Designing a minibinder for an NADPH-dependent FMN reductase

How can a small helical protein grip a surface where exposed nonpolar side chains lie beside charged ones? Burying nonpolar surface is generally favorable, but burying a charge without a partner is costly. That is the problem at this site on an NADPH-dependent FMN reductase from Candidatus Saccharibacteria. All the structures and binding outcomes here are computed from models of the complex, and none is measured.

Target sequence: MKIAVIVGSLRNGSYNHVLAHALVERLPAGSEVEWLKLTEIPFVNEDLEAEVPEVVQLAAQQVAEADGLLIVSPEYNRGIPAVTKNIVDWLSRPSTGHPLKGKPVAIAGISSGPIKTMVMQSQLRPVLAHTQAVVLTAPVIALTIGDDNMTASGGVSDVTARHLDAYIAAFMVHVERYTERV

Starting binder, 91 residues: GLDEARDLLQQLIRLVDRLQRMVDNGDDDKDEYNKILSQFADTNADFNWEVYLNEDTDDEEDKRLLREYRREFDRKEQQMFRLIAYFDYHN

Predicted structure:
């Protein structure tokens, strides 16, 4: 089973990168993981669609070939970070082959604020639904930065660990349910 | 179980009422606001966990109740987001 991963932060070692790794570690043995590289992806621009940049083509191919997509993103200004929205926008374009159509997707996030990432997730779900992605609605992983949840080194509390385990189990069921229908 | 999901829905309703009262009274207590937001996020996560645990039931009454709780939770969640936007704009 192949899982594509988008981390909605460009900074190496961000808490969302740490969360993404914690989730990926829980995938079944033998799972293939494809991390999308966002640092060189330009903003969506219709002028670029005549000759789609290679980095965008690679990202689209990684998503198209994946059985499921995991998006792990922070929340900026009660919203979807620009880098997260941008890659979703590219993947919605005909020029990238609509790789989100029918794709099983799950969203997770960690932030410093008390709302965690709940506003970001609530905005991203209808965006992804419009791209015809099939988004996992429950359970939800939305965390706040702190030693009682997840440390910078990736240590998690027993409660958080159980929630991450259940989330990945639910995501795998979700992927299996929708992979053969596309 | 479903009793837990119902209790979490009531918890969300109380959080919505608390923030609504702050807004109505012009209360800009940042510490209380942040506490409500944290409790909302935890309540949301716990509710979605209970949905996951119960969504594969064969009991038709349980299916009906779960759907009703999800609809009500969604409505209250949207109300909470609107209150958050209002509070942020005015404070």
């Amino acid at each position: 089973m192949k899982i594509a991963v988008i981390v909605g932060s460009l900074r190496n070692g961000s808490y969302n990168h740490v969360l993404a790794h914690a989730l990926v570690e829980r995938l079944p043995a033998g799972s293939e993981v494809e991390w999308l590289k966002l640092t060189e992806i330009p903003f969506v621009n219709e002028d670029l669609e005549a000759e789609v940049p290679e980095v965008v083509q690679l990202a689209a191919q990684q998503v198209a070939e994946a059985d499921g997509l995991l998006i792990v993103s922070p929340e900026y200004n009660r919203g979807i970070p620009a880098v997260t929205k941008n890659i979703v926008d590219w993947l919605s374009r005909p020029s990238t082959g609509h790789p989100l159509k029918g794709k099983p997707v799950a969203i997770a996030g960690i932030s410093s604020g008390p709302i965690k990432t709940m506003v970001m997730q609530s905005q991203l779900r209808p965006v992804l639904a419009h791209t015809q992605a099939v988004v996992l609605t429950a359970p939800v992983i939305a965390l706040t930065i702190g030693d009682d949840n997840m440390t910078a080194s990736g240590g998690v509390s027993d409660v958080t660990a159980r929630h991450l385990d259940a989330y990945i189990a639910a995501f795998m069921v979700h992927v299996e349910r929708y992979t053969e229908r596309v | 179980g479903l009793d837990e999901a119902r209790d979490l829905l009531q918890q969300l309703i109380r959080l919505v009422d608390r923030l609504q009262r702050m807004v109505d009274n012009g209360d800009d207590d940042k510490d209380e606001y942040n506490k409500i937001l944290s409790q909302f996020a935890d309540t949301n996560a716990d509710f979605n966990w209970e949905v996951y645990l119960n969504e594969d039931t064969d009991d038709e009454e349980d299916k009906r109740l779960l759907r009703e709780y999800r609809r009500e939770f969604d409505r209250k969640e949207q109300q909470m987001f609107r209150l958050i936007a209002y509070f942020d704009y005015h404070n």

The binder's second helix runs along the target's P114 to V119 stretch and past A138 to V140, while its third helix meets the target's R78, V119 and S122. Each round is built on, and compared with, the best design so far, called the reference. Mutations are always in the binder.

Say we engineer A41→W into the second helix. Is the prediction gain, loss or no real change in binding? A large loss. The alanine sits against the target's I115 and K116, and with tryptophan the complex can no longer be modelled with confidence. The bulky ring probably has no room there.

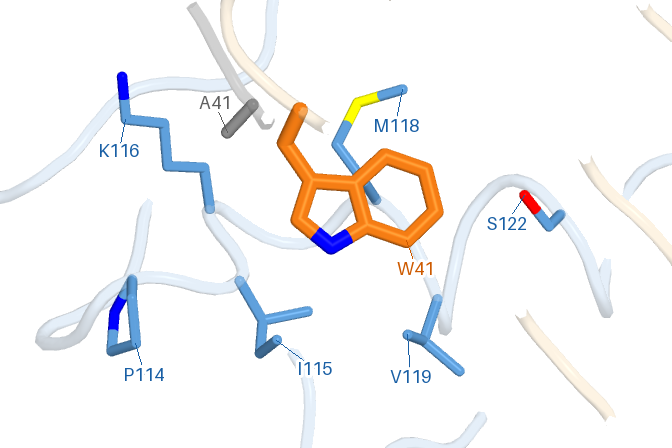
A41→W near target residues I115, K116 and M118, with the old side chain in gray, the new one in orange and the target's residues in blue. In every panel, a dashed line is a polar contact in that particular model; only those that persist from model to model count as bonds in the text.

True or false: A41→S changes predicted binding very little? False; it deteriorates. Serine keeps alanine's contacts and adds hydrogen bonds to the target backbone at P114 and I115. These may not repay the cost of taking a hydroxyl out of water, which suggests that this position suits something both small and nonpolar.

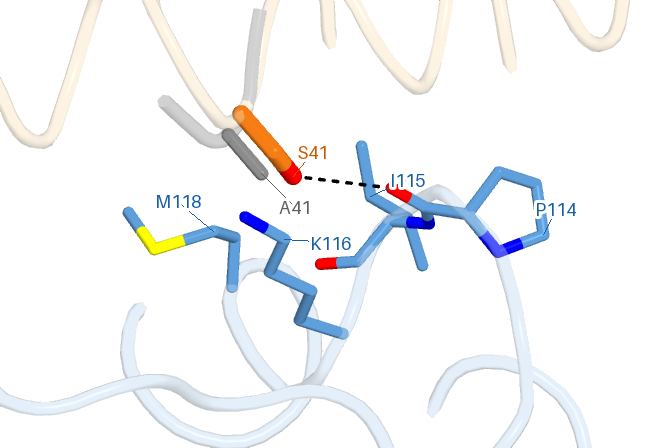
A41→S beside target residues P114, I115 and K116.

Is S38→R, in the second helix, worth synthesizing for tighter binding? Probably not; predicted binding looks unchanged. Serine grazes the target's P114 and arginine rests against it more fully, but the binder's Y33 loses its hydrogen bond to the target's R78. The effects may offset each other, and S38 stays.

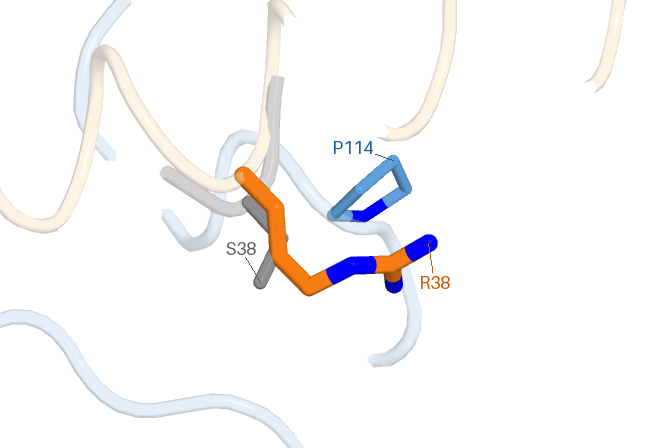
S38→R next to target residue P114.

Does N48→D, also in the second helix, make a worse binder than the reference? Yes, it is predicted to bind worse. Asparagine lies against the target's A138 and V140, whereas aspartate only brushes A138 and P139. The binder's Y52 also loses the target's P139 and A170, and the Y33 hydrogen bond disappears. A negative charge seems ill suited to this nonpolar patch.

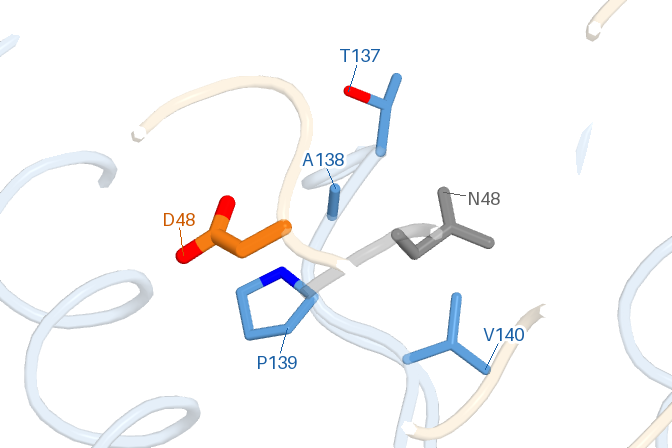
N48→D with target residues A138, P139 and V140.

Is I84→D, in the third helix, expected to keep, gain or lose binding? It is likely to lose a great deal. Isoleucine only skims the target's R78 and I115, yet the aspartate variant yields no reliable bound arrangement, despite the nearby positive charge. Isoleucine may support the binder's own fold as well as the interface.

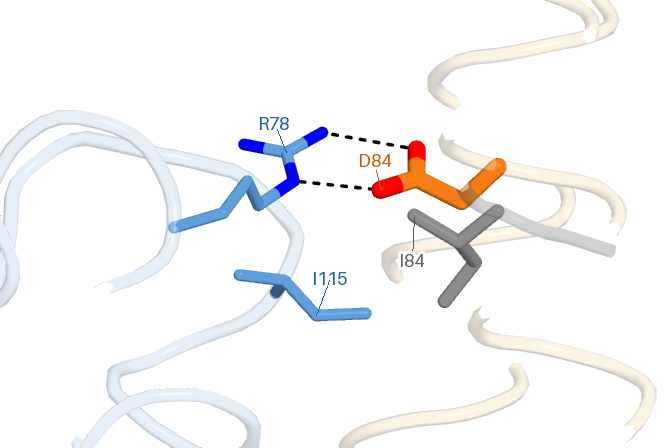
I84→D near target residues R78 and I115.

Suppose we introduce N54→H in the second helix. Gain, loss or no real change? A predicted gain. Neither asparagine nor histidine touches the target consistently, so the contacts do not explain the result. H54 becomes part of the reference.

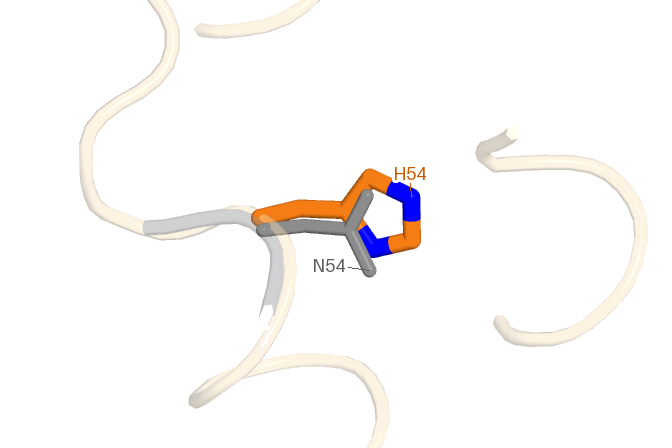
N54→H, with no target residue close enough to be drawn.

True or false: E77→M, in the third helix, makes little difference to predicted binding? False; it weakens. Methionine meets the target's M118 more fully than glutamate does, and the binder's I84 gains contact with the target's R78. However, the binder's F40 shifts from I115 to M118, its V51 leaves A138, and its R70 loses a hydrogen bond to T137. The local gain appears to come at a cost elsewhere.

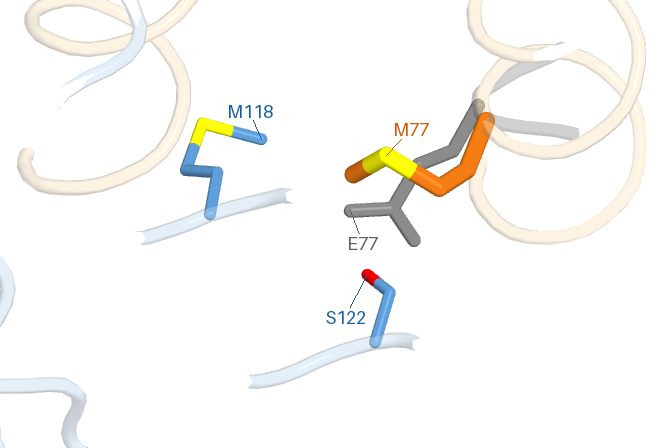
E77→M beside target residues M118 and S122.

Would D42→K, in the second helix, be worth making for a tighter complex? No, it is predicted to bind worse. Aspartate forms a salt bridge with the target's K116, while lysine finds no lasting partner. Giving up a pair of opposite charges is the likely cause.

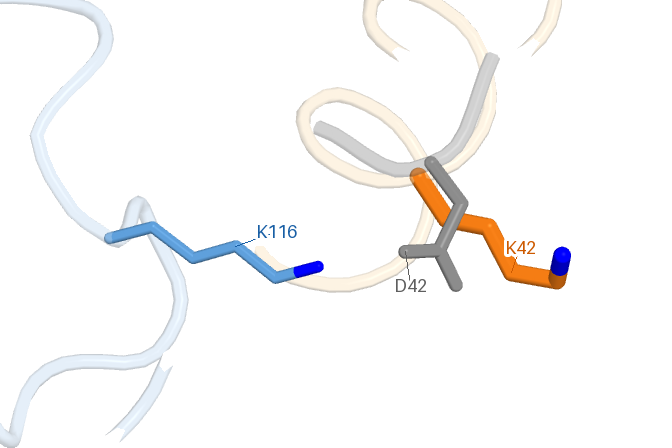
D42→K with target residue K116.

Is the binder worse after N48→M? No, it is predicted to bind better. In the current reference, asparagine rests only on the target's V140, whereas methionine covers A138 as well. The binder's A41 gains the target's M118 and its I84 gains R78, although its F40 loses I115. A flexible nonpolar chain plausibly suits the patch where aspartate fares poorly. M48 joins H54 in the reference.

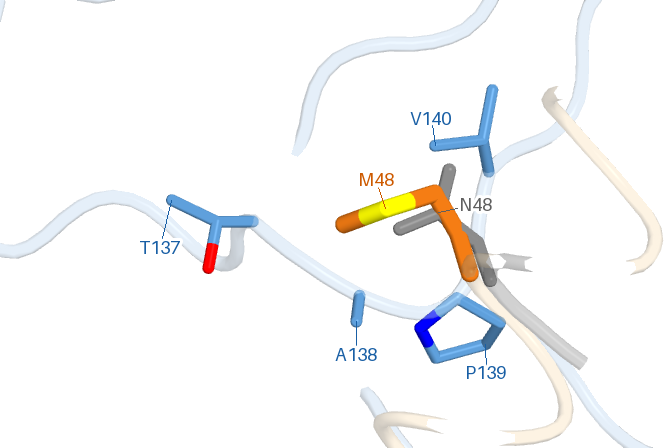
N48→M against target residues A138, P139 and V140.

Should we expect D42→L to keep, gain or lose binding? A heavy loss is predicted. Leucine leans against the target's K116 but cannot form a salt bridge, and the binder's A41 and V51 lose M118 and A138, respectively. Taken with the lysine result, this suggests that the negative charge matters more than contact alone.

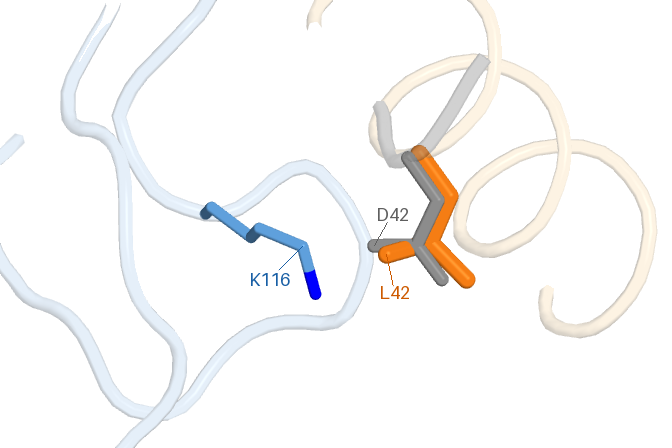
D42→L next to target residue K116.

Say we put D88→W into the third helix. Does predicted binding rise, fall or hold? It falls sharply. Aspartate makes a salt bridge with the target's R78, while tryptophan makes no stable contact. The binder's Y33 loses its hydrogen bond to the same arginine, which probably compounds the damage.

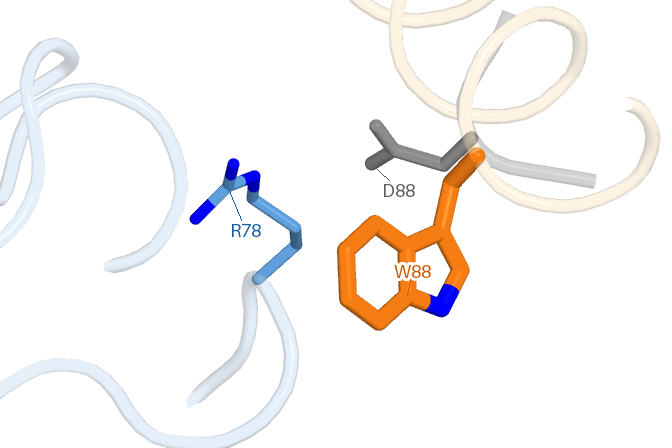
D88→W near target residue R78.

True or false: M48→I leaves predicted binding much as it is? False; it deteriorates greatly. Isoleucine keeps the target's A138 and V140 and adds P139, but the binder's A41 again loses M118 and its V51 loses A138. Isoleucine branches close to the backbone and may prop the helix out of position, so being nonpolar is apparently not enough here.

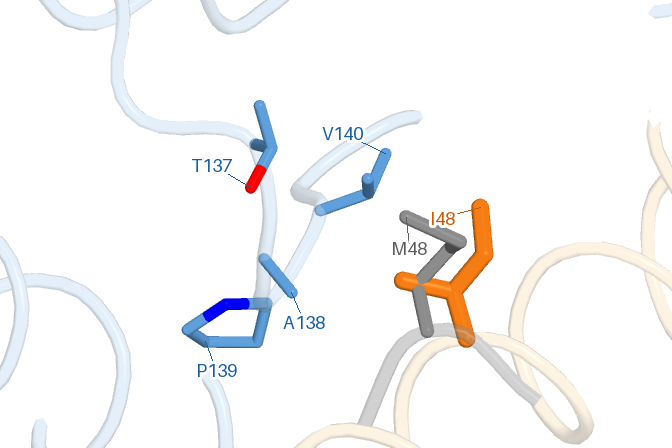
M48→I against target residues A138, P139 and V140.

Is N44→F, in the second helix, worth synthesizing to improve affinity? No, predicted affinity drops. Both side chains contact the target's M118, but with phenylalanine the binder's A41 no longer does. The ring may crowd its neighbor away without gaining a new partner.

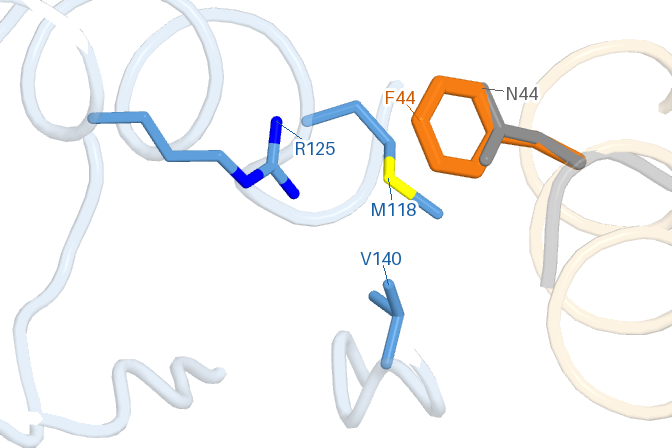
N44→F among target residues M118, R125 and V140.

Is the binder worse with A45→M and W49→F in the second helix, together with R67→A in the third? No, it is predicted to bind better. A45 only grazes the target's M118 and V140, whereas methionine reaches V140, I141, L143 and H163. Position 49 keeps the target's A166 and trades P139 for H163, and position 67 has no regular target contact before or after. The binder's D46 gains a hydrogen bond to H163, and its Y52 gains A166. Fuller coverage of this largely nonpolar region may explain the gain, though this round cannot divide the credit. All three mutations enter the reference.

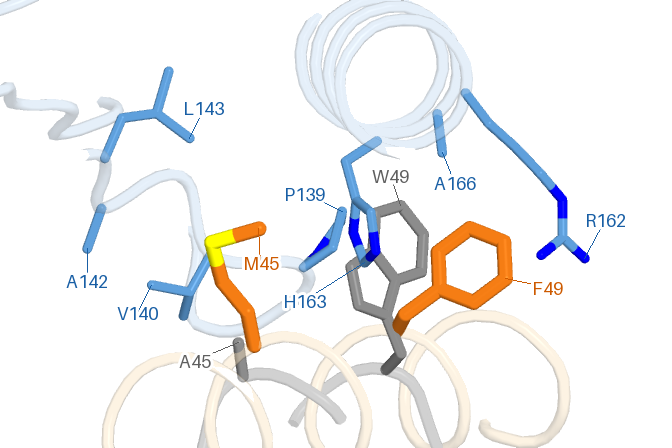
A45→M and W49→F with target residues including V140, L143, H163 and A166.

Are Y33→F, N34→A and L37→K, together in the second helix, expected to keep, gain or lose binding? They are likely to lose it. Phenylalanine lacks the hydroxyl that bonds to the target's R78, and alanine retains little of asparagine's contact with P114. Lysine keeps leucine's contacts with P114 and I115 but brings a positive charge close to R78. The binder's F40 regains I115, while its I84 loses R78 and I115 and its M45 loses V140. Any of the three mutations could contribute.

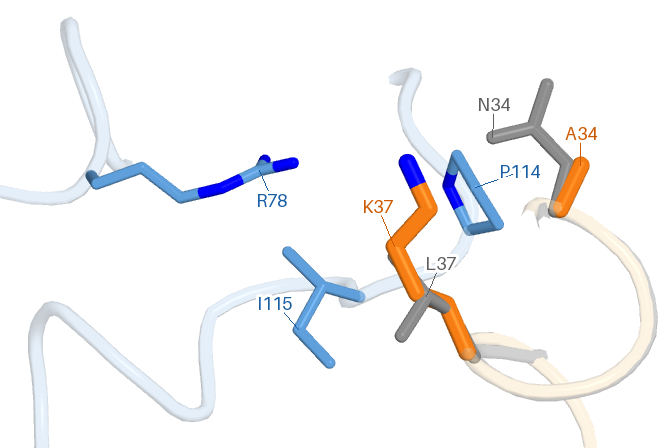
L37→K and N34→A near target residues R78, P114 and I115.

Suppose we make M45→L. Gain, loss or no real change? A predicted loss. Leucine keeps the target's V140 and picks up M118 and A142, but gives up I141, L143 and H163. The hydrogen bond from the binder's D46 to H163 also disappears. Methionine's longer reach seems to matter, which supports a role for it in the earlier combined gain.

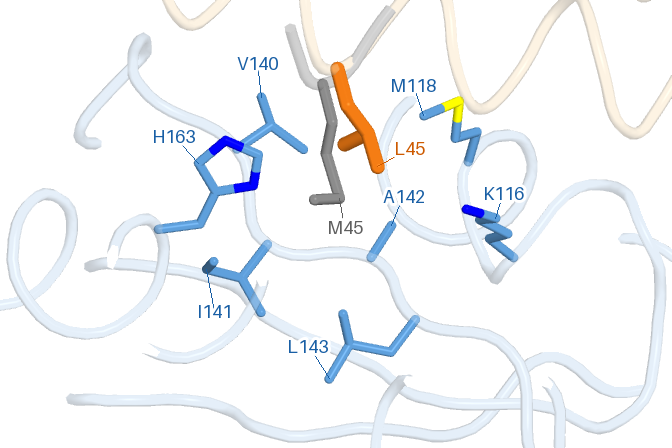
M45→L among target residues including M118, V140, I141, L143 and H163.

True or false: Y33→S, D46→H and V51→I, all in the second helix, together change predicted binding very little? False; it drops steeply. Serine does not reach the target's R78, histidine touches H163 without aspartate's hydrogen bond, and isoleucine fails to keep valine's contact with A138. The binder's M45 also loses V140. The losses are spread along the helix, and no single mutation can be blamed.

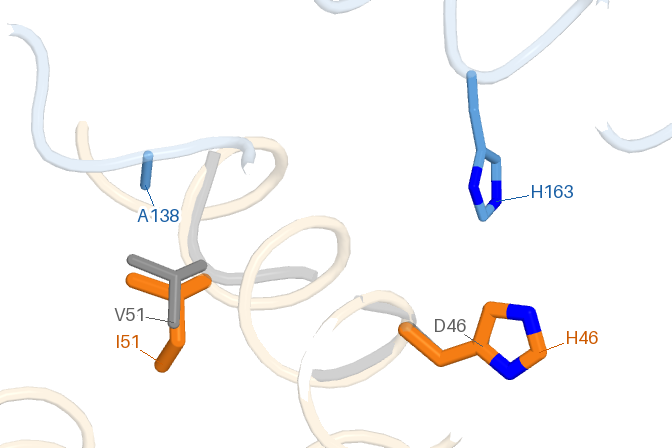
D46→H and V51→I with target residues H163 and A138.

Is a variant with A41→R, D42→K and D46→R worth making for tighter binding? No, it is predicted to bind far worse. R41 keeps the target's I115 and M118, hydrogen-bonds to T144 and the backbone of P114 and A142, and forms salt bridges with D147 and D148. K42 also pairs with D147. Yet the salt bridge to K116 and the hydrogen bond to H163 are gone, with R46 finding no partner. The binder's M45 loses V140 and I141, and its I84 loses I115. The new polar links apparently cannot make up for the disrupted fit, though the mutations' separate effects are unknown.

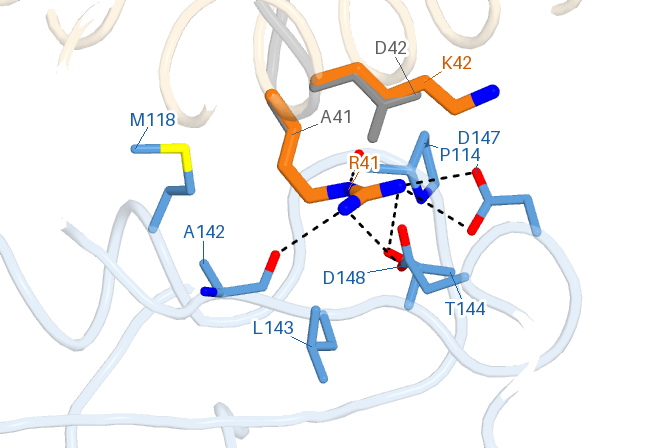
A41→R and D42→K near target residues including P114, T144, D147 and D148.

The best design overall carries A45→M, N48→M, W49→F, N54→H and R67→A. Its interface is modelled with confidence, and it is predicted to bind far better than the starting binder.

Final binder: GLDEARDLLQQLIRLVDRLQRMVDNGDDDKDEYNKILSQFADTNMDFMFEVYLHEDTDDEEDKRLLAEYRREFDRKEQQMFRLIAYFDYHN

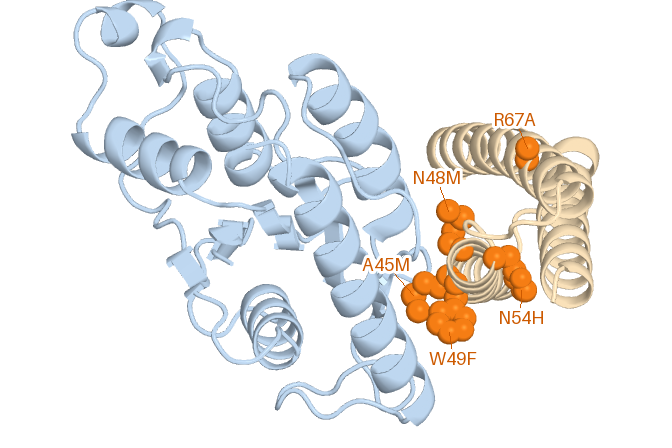
The whole final complex, with the target in pale blue, the binder in pale orange and the side chains that differ from the start as orange spheres.

For this target, the predictions favor a nonpolar helical face supported by matched charges. They favor flexible, unbranched methionines at binder position 48, over the target's A138 and V140, and at 45, reaching I141, L143 and H163. Position 41 does best as a small alanine against I115, K116 and M118. Acidic side chains are preferred at 42 and 88, opposite the target's K116 and R78, and I84 is worth keeping beside R78 and I115.

The modelled interface also uses the binder's L37, F49, V51, Y52 and F81 for nonpolar contact, and Y33 and D46 for hydrogen bonds to the target's R78 and H163, though none of these is tested alone. H54 is favored for reasons the contacts do not reveal.

The predictions argue against bulky rings at binder positions 41 and 44, a hydroxyl at 41, negative charge at 48 or 84, isoleucine at 48, leucine at 45, methionine at 77, and removing either salt bridge. An added contact should be weighed against what the rest of the interface loses.